# Side-chain substitutions in a minibinder against a bacterial histidine phosphatase

The target is a bacterial protein of the histidine phosphatase family, and the binder is a 63-residue miniprotein. Every structure and binding outcome described here is computed, with none measured.

Target sequence: MGQAMRRLILMRHGDAEASGPQGQGDRGRPLSRAGHGSALRLGQELRARGLSPDLILSSDATRAVETLEDVVRGGGFTGVPVKTLSILYLADPETVLDRCHEVADTVQTLLFIGHNPGWSDAASLLSGNPVGLDTAEAAILEKVGESWTGAISDPGLWRLKGIVP

Starting binder: DREGKKAVFELYRVMYKAWLKEKKEEARRAGKPLEARSELNVEFFDIFEALMKKHGKDHLPDV

Co-folded model of the target and the binder:
């Protein structure tokens, strides 16, 4: 009976080592120990705030996948569908918004893990407010909409609820 | 420092936009489809990294 609320959580991966295993380049850089800890704590915070996702999309970079794994552990999101996508590696904000068009309308809360500057810029575009994400931070964005396509088609109209943690 | 990191991200952003615009125009002139965005993003990162190293600066964006 009520209007559908769409929640988009745009998260930058946790702190990462300056280099990864031999031959894997930037894509292979793993999280630092501190990055693992902060990603775990962000998962805990999302759960505590009632912001548990119904779907998780992530870049396939090692640091993003490790962030995803830590968030899932911290929030207890072990039943939530997860997709890692190569197109999200270093994605620009246009690509981020384009992926939201394809999200099933049964999803209320989407967690979307990736990289700067694209994730910060996507959050800024959607809310009409300047947003800058540090590692392991997430922007919480909400909009009333019957579909993801409809909600994402009007950038600048999403409400920025805050930056977590 | 924090301000230096913001400046590097802004340079990255500005250069990416200009570079992508040129890639789109090149594809149009050649009558060919634009490369996949994932390939373009990796290509640009490699170019940006090489440019920053050439100028003796290791302030790479923390992507």
């Amino acid at each position: 009976m009520g209007q559908a609320m769409r929640r988009l959580i745009l998260m930058r991966h946790g702190d990462a080592e300056a280099s990864g295993p031999q031959g894997q380049g930037d894509r292979g850089r793993p999280l630092s120990r501190a990055g693992h800890g902060s990603a775990l704590r962000l998962g805990q915070e999302l759960r505590a705030r009632g912001l548990s996702p119904d779907l998780i999309l992530s870049s396939d970079a090692t640091r993003a996948v490790e962030t995803l794994e830590d968030v899932v552990r911290g929030g207890g999101f072990t039943g939530v569908p997860v997709k890692t996508l190569s197109i999200l590696y270093l994605a620009d904000p246009e690509t981020v918004l384009d992926r939201c068009h394809e999200v099933a309308d049964t999803v209320q809360t989407l967690l979307f893990i990736g990289h700067n500057p694209g994730w910060s810029d996507a959050a800024s575009l959607l809310s009409g407010n300047p947003v800058g994400l540090d590692t392991a931070e997430a922007a919480i964005l909400e909009k009333v909409g019957e579909s993801w396509t409809g909600a994402i088609s009007d950038p600048g109209l999403w409400r920025l609820k805050g930056i977590v943690p | 420092d924090r301000e230096g990191k913001k400046a590097v991200f802004e340079l990255y952003r500005v250069m990416y936009k200009a570079w992508l615009k040129e890639k789109k125009e090149e594809a149009r002139r050649a009558g060919k489809p634009l490369e996949a965005r994932s390939e373009l993003n990796v290509e640009f990162f490699d170019i940006f990294e090489a440019l920053m190293k050439k100028h003796g600066k290791d302030h790479l964006p923390d992507v």

The site spans several target loops and neighbouring helices. It includes a basic cluster (Arg12, Arg29 and Arg63, with His13 and His115), an uncharged patch (Tyr89, Leu90, Asn116 and Pro117) and several acids (Asp92, Asp121 and Asp134). The binder meets it with two helices and both chain ends. Each design is made from, and compared with, the best one so far, called the parent.

## 1. Arg2→Asp

Arg2→Asp ranks about the same as the starting binder, which remains the parent. Arg2, in the binder's N-terminal loop, forms a salt bridge with target Asp134, whereas aspartate finds no lasting partner. That bridge appears to contribute little.

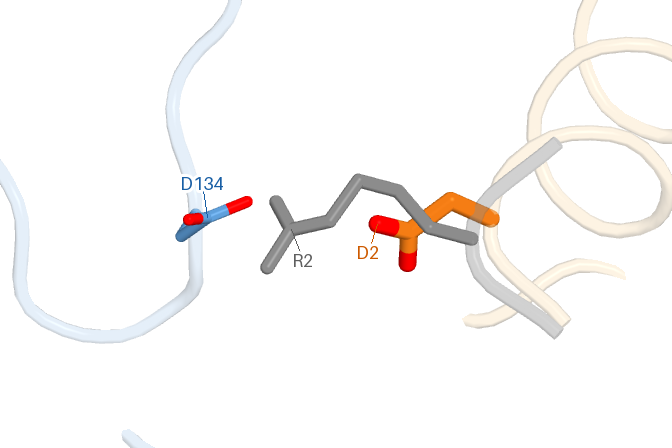
Arg2→Asp beside target Asp134, with the old side chain in gray, the new one in orange and the target in blue. Dashes in these pictures mark polar contacts in a single prediction; a bond that most other predictions lack is treated as absent in the text.

## 2. Arg13→Lys + Asp62→Lys

Together, Arg13→Lys + Asp62→Lys rank far worse, and the binder cannot be placed reliably. In the parent, Arg13 on the first helix pairs with target Asp121, while Asp62 in the tail pairs with target Arg12 and Arg29. Lysine at 62 probably repels those arginines, and at 13 it lacks arginine's broad guanidinium group. Either change could be responsible.

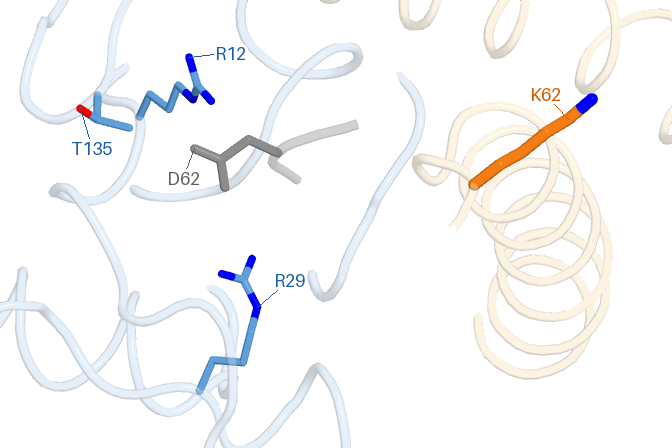
Asp62→Lys, overlaid on the parent's pose, with target Arg12, Arg29 and Thr135.

## 3. Tyr16→Lys

Tyr16→Lys is expected to help, and this design becomes the parent. On the first helix, tyrosine lies against target Asp92 and hydrogen-bonds to it. Lysine instead forms a salt bridge with that acid and a hydrogen bond to the target's Leu90 backbone, plausibly a better match for these oxygens.

Nearby, binder Asn41 moves its hydrogen bond from the backbone of target Leu90 to that of Tyr89, and binder Arg13 gains contact with target Pro117. Binder Arg37 and Ser38 release target Glu94 and Ile87, respectively.

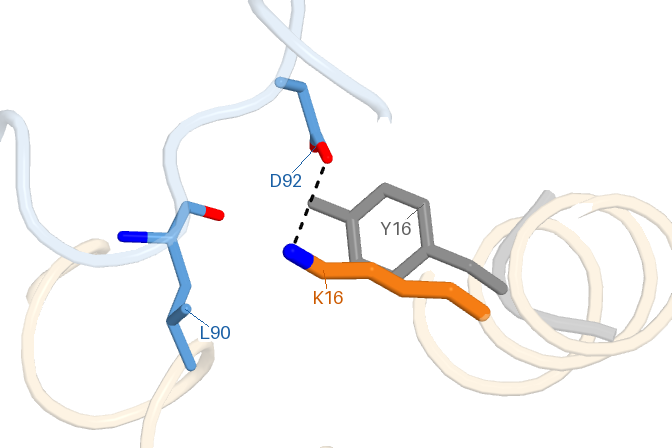
Tyr16→Lys with target Leu90 and Asp92.

## 4. Phe9→Glu

With Phe9→Glu, the design ranks worse. The phenylalanine, on the first helix, rests against target Asn116 and Pro117. Glutamate keeps the former contact, adding a hydrogen bond there and a salt bridge to target Arg12, but leaves the proline. Binder Lys16 also loses its bridge to target Asp92, so the losses may outweigh the new polar contacts.

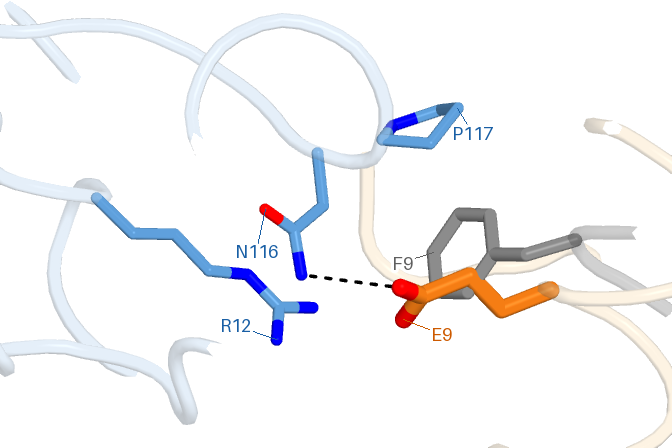
Phe9→Glu with target Arg12, Asn116 and Pro117.

## 5. Arg2→Lys

Arg2→Lys leaves the ranking essentially unchanged, and the parent stands. Here the arginine only grazes target Asp134, and lysine makes no consistent contact, so there seems little to lose.

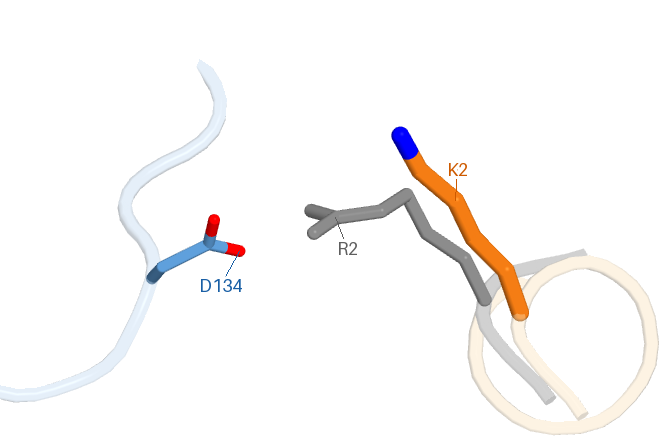
Arg2→Lys near target Asp134.

## 6. Arg2→Thr + Asp62→Asn

The pair Arg2→Thr + Asp62→Asn is expected to hurt. Threonine gives up a marginal contact with target Asp134. Asparagine preserves the backbone hydrogen bond to target Arg12 but loses the salt bridges to that residue and Arg29. The tail is the likelier cause, although this design does not separate the two.

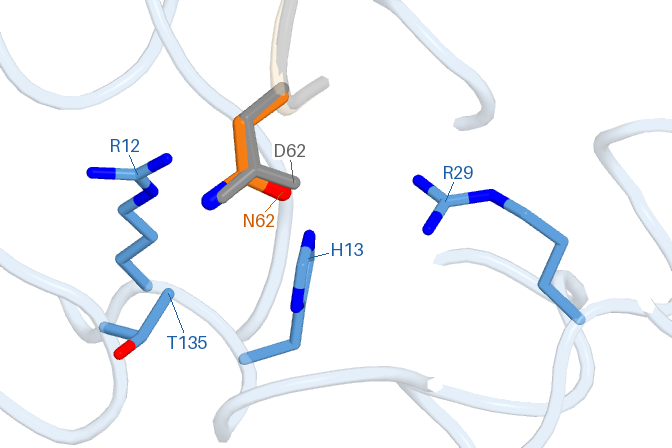
Asp62→Asn with target Arg12, His13, Arg29 and Thr135.

## 7. Arg13→His

Arg13→His ranks far worse, with no dependable binding arrangement predicted. The parent's arginine lies across target Pro117 and Asp121 and forms a salt bridge with the latter. Histidine is shorter and mostly neutral, so it probably supplies neither the reach nor the charge.

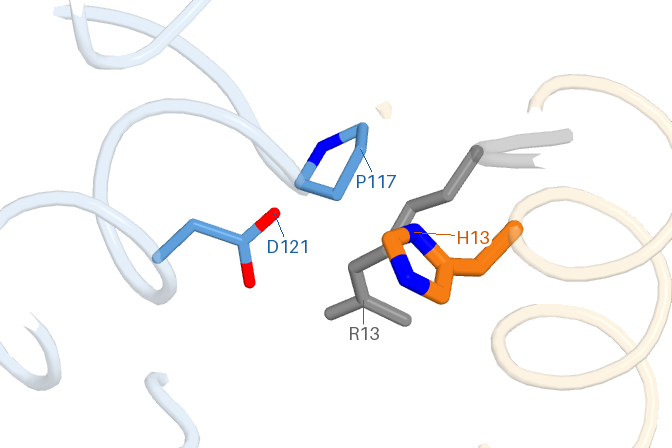
Arg13→His with target Pro117 and Asp121.

## 8. Asp62→Tyr

Asp62→Tyr is expected to hurt badly. Aspartate's salt bridges and backbone hydrogen bond give way to glancing contacts with target Arg12 and Asn116. Next door, binder Val63 loses its backbone hydrogen bond to target His115. A bulky ring seems to keep the tail from seating in the basic cluster.

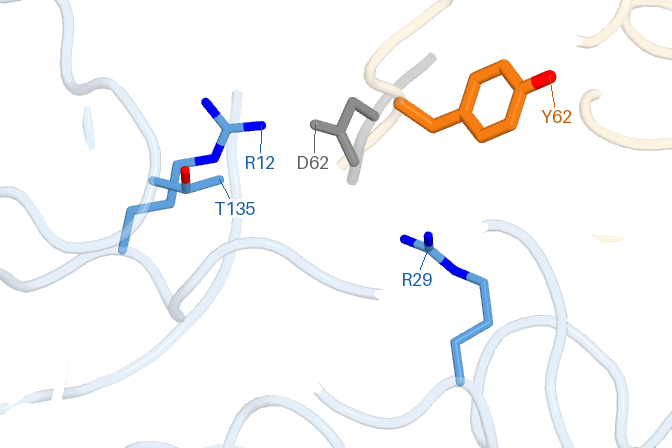
Asp62→Tyr with target Arg12, Arg29 and Thr135.

## 9. Arg2→Gln + Asp62→Gln

The design carrying Arg2→Gln + Asp62→Gln ranks far worse, and its placement is too uncertain to assign contacts. Binder Arg2 has only a faint contact to lose, while Asp62 engages target Arg12 and Arg29. A longer, neutral side chain may fit poorly there, though its effect is not isolated.

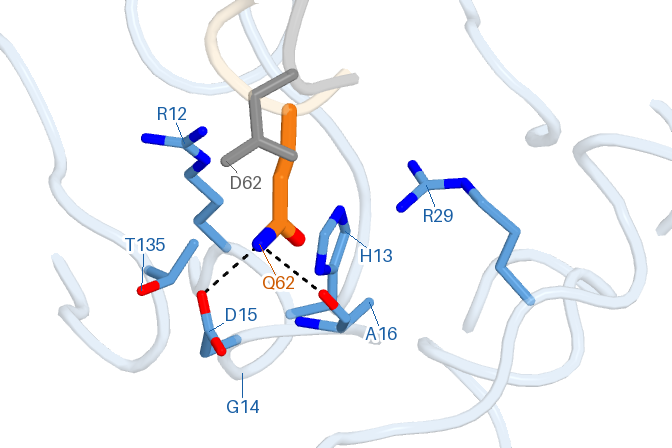
Asp62→Gln among target residues including Arg12, His13, Asp15 and Arg29.

## 10. Arg2→Pro + Phe9→Leu

Arg2→Pro + Phe9→Leu ranks worse than the parent. Proline loses the faint contact with target Asp134, while leucine still sits against target Asn116 and Pro117. Farther away, salt bridges disappear between binder Lys16 and target Asp92, and between binder Asp62 and target Arg29, although Asp62 also escapes the like charge of target Asp15. This suggests a shift in the binder's seating, which either substitution might cause.

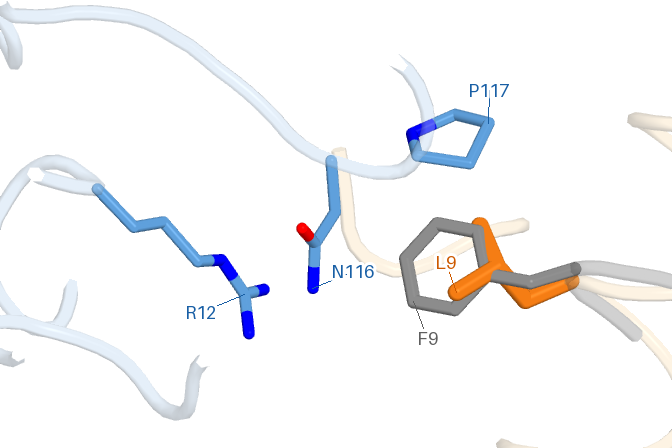
Phe9→Leu with target Arg12, Asn116 and Pro117.

## 11. Leu20→His + Pro61→Ile

Leu20→His + Pro61→Ile ranks far better, and both substitutions join Lys16 in the new parent. Position 20, on the first helix, only brushes target Asp92 before and after. Position 61, in the tail, has no stable target contact in either form.

Binder Ser38 regains target Ile87, but binder Arg13 loses its packing against target Asp121, and binder Asn41 loosens from target Tyr89 and Leu90. These contacts do not explain so large a gain, and neither substitution can be credited alone.

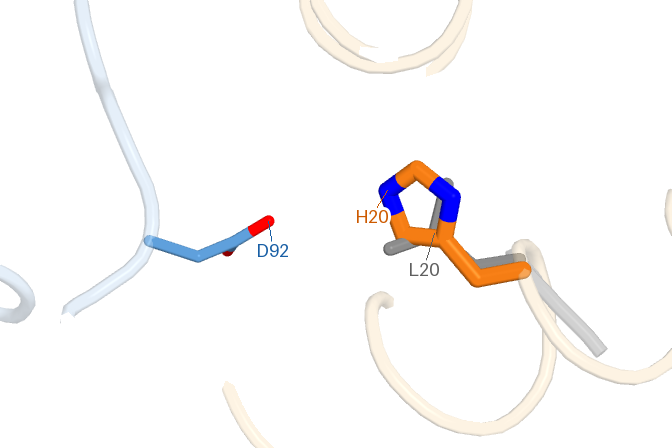
Leu20→His near target Asp92.

## 12. Asp62→Ser + Val63→Ile

In combination, Asp62→Ser + Val63→Ile are expected to hurt. Serine keeps the backbone hydrogen bond to target Arg12 and replaces the salt bridge with another hydrogen bond. Isoleucine, like valine, touches target Leu90 and bonds through its backbone to target His13, Arg29 and Arg63. The cost could come from the serine or from extra bulk at the terminus.

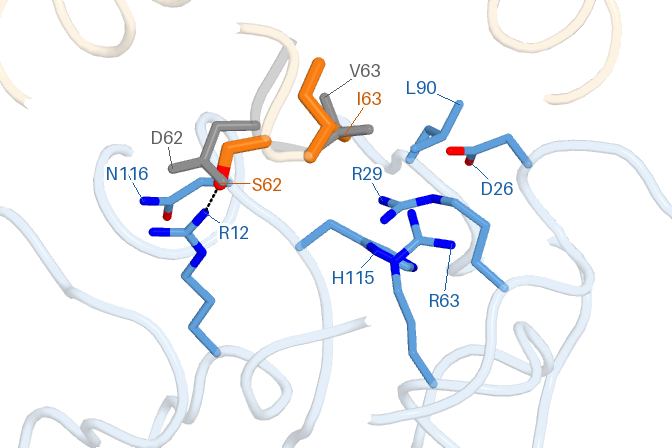
Asp62→Ser + Val63→Ile among target residues including Arg12, Arg29, Arg63 and Leu90.

## 13. Asp62→Thr

Asp62→Thr ranks about level with the parent and is not carried forward. Threonine retains the backbone hydrogen bond to target Arg12 and, like serine, trades the salt bridge for a hydrogen bond. Negative charge at 62 therefore appears dispensable in this parent, given a suitable compact, polar replacement.

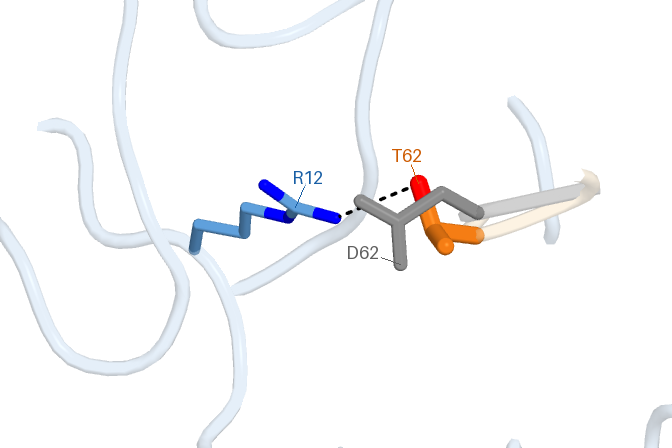
Asp62→Thr beside target Arg12.

## 14. Asn41→Phe

With Asn41→Phe, the design ranks far worse and yields no trustworthy model of the complex. In this parent the asparagine, on the second helix, only skims target Leu90, Ala91 and Asp92. Light contact need not mean spare room: a phenyl ring may crowd this loop, and it cannot offer the amide's hydrogen bonds.

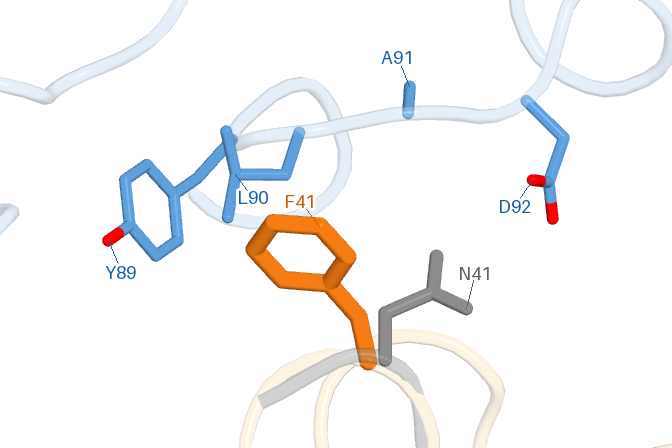
Asn41→Phe, overlaid on the parent's pose, with target Tyr89, Leu90, Ala91 and Asp92.

## 15. Phe9→Glu

On the current parent, Phe9→Glu ranks better and is carried forward. Glutamate hydrogen-bonds to target Asn116 while preserving phenylalanine's packing against both that residue and Pro117. Binder Asn41 gains a hydrogen bond to the target's Leu90 backbone, and binder Arg37 and Val63 settle against target Asp92 and Asn116, respectively.

The same substitution ranks worse in design 4, where the proline contact and the binder's Lys16 salt bridge are lost. Neither loss occurs with His20 and Ile61 in the binder, which may explain the reversal.

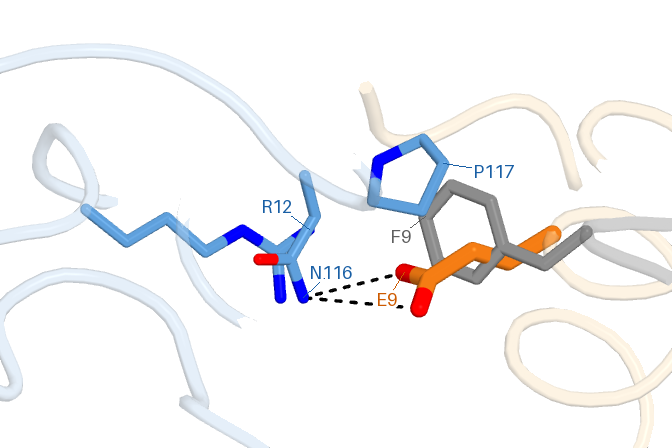
Phe9→Glu with target Arg12, Asn116 and Pro117.

## 16. Arg2→Pro

Arg2→Pro is expected to make little difference, so the parent stays. Arginine forms a salt bridge with target Asp134 in this parent, and proline holds no contact. Its loss is again tolerated, hinting that leucine is the costly change in design 10, though the parents differ.

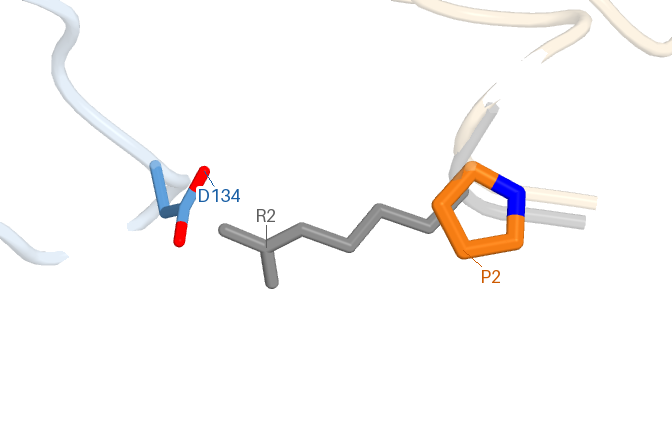
Arg2→Pro near target Asp134.

## 17. Glu9→Asn

Glu9→Asn is expected to hurt. Asparagine keeps neither glutamate's hydrogen bond to target Asn116 nor its packing there and at Pro117, perhaps because it is too short. Binder Asn41 also loses hydrogen bonds to target Leu90 and Asp92, and binder Arg37 no longer rests against that aspartate.

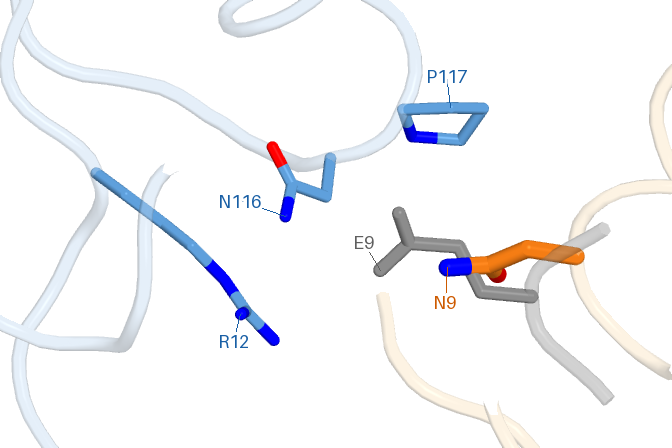
Glu9→Asn with target Arg12, Asn116 and Pro117.

## 18. Arg2→Lys

The ranking hardly moves with Arg2→Lys, and the parent is retained. Lysine preserves arginine's salt bridge to target Asp134, as its positive charge allows. Keeping this bridge and removing it give similar outcomes, consistent with a peripheral contact.

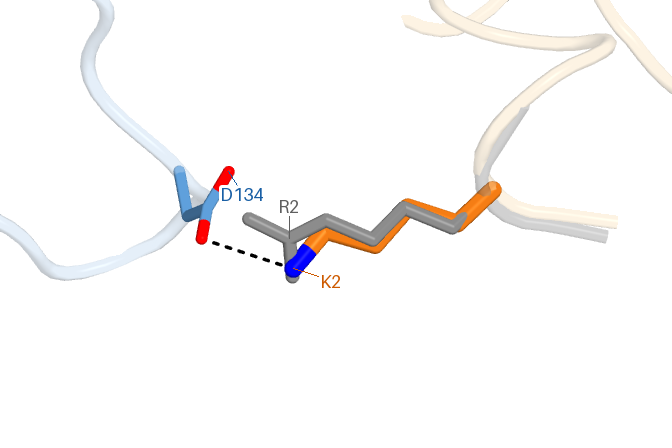
Arg2→Lys beside target Asp134.

## 19. Tyr12→Arg

Tyr12→Arg ranks far worse. The tyrosine on the binder's first helix lies against target Pro117, which arginine scarcely contacts. Binder Glu9 loses its hold on target Asn116, binder Arg2 loses its salt bridge, and binder Glu49 comes close to the like-charged target Asp26. Aromatic rings pack well against proline, and this one may steady the whole helix.

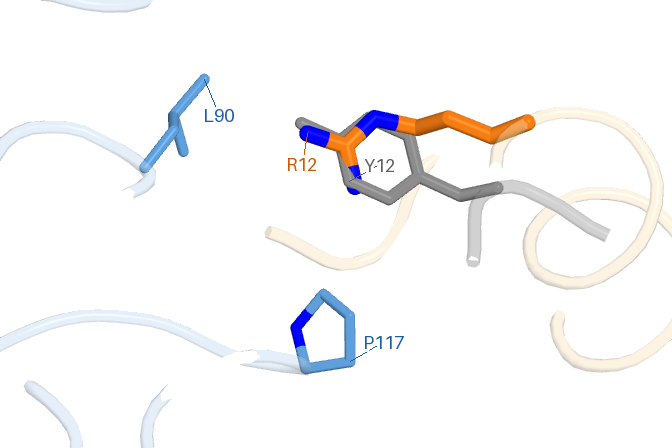
Tyr12→Arg with target Leu90 and Pro117.

## The resulting binder

Design 15 is the best overall. It carries Phe9→Glu + Tyr16→Lys + Leu20→His + Pro61→Ile, ranks far better than the start and has a confidently predicted interface.

Final binder: DREGKKAVEELYRVMKKAWHKEKKEEARRAGKPLEARSELNVEFFDIFEALMKKHGKDHLIDV

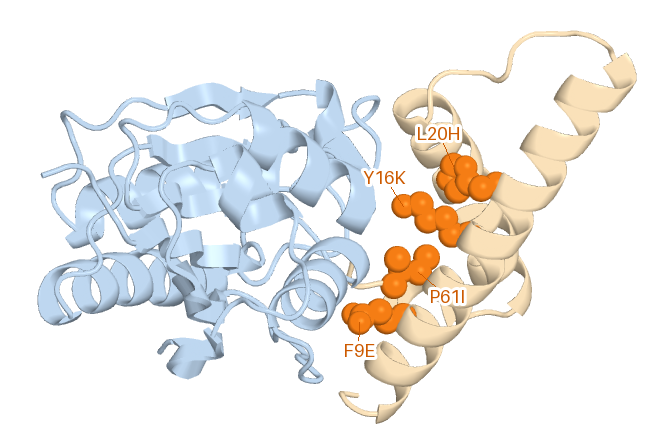
The whole final complex, with the target in pale blue, the binder in pale orange and side chains that differ from the start as orange spheres.

## What this target wants from a binder

On the binder's first helix, the predictions favor an aromatic ring at 12 against target Pro117, arginine at 13 for target Asp121, and lysine at 16 for target Asp92 and the Leu90 backbone. Position 9 does best when it reaches both target Asn116 and Pro117. Glutamate is preferred there only alongside binder His20 and Ile61, a pair whose own benefit remains unexplained.

On the second helix, the best model has a small polar Asn41 hydrogen-bonding to target Leu90 and Asp92. Binder Arg37 pairs with target Asp92, Val42 meets target Tyr89, and Phe45 covers target Asp26 and Leu90, though these three positions are never varied. In the tail, the predictions favor aspartate or threonine at 62 beside target Arg12, followed by a valine whose backbone engages the basic cluster. Binder position 2 tolerates varied chemistry.

The substitutions predicted to be most worth avoiding are large rings at binder positions 41 and 62, histidine at 13 and arginine at 12.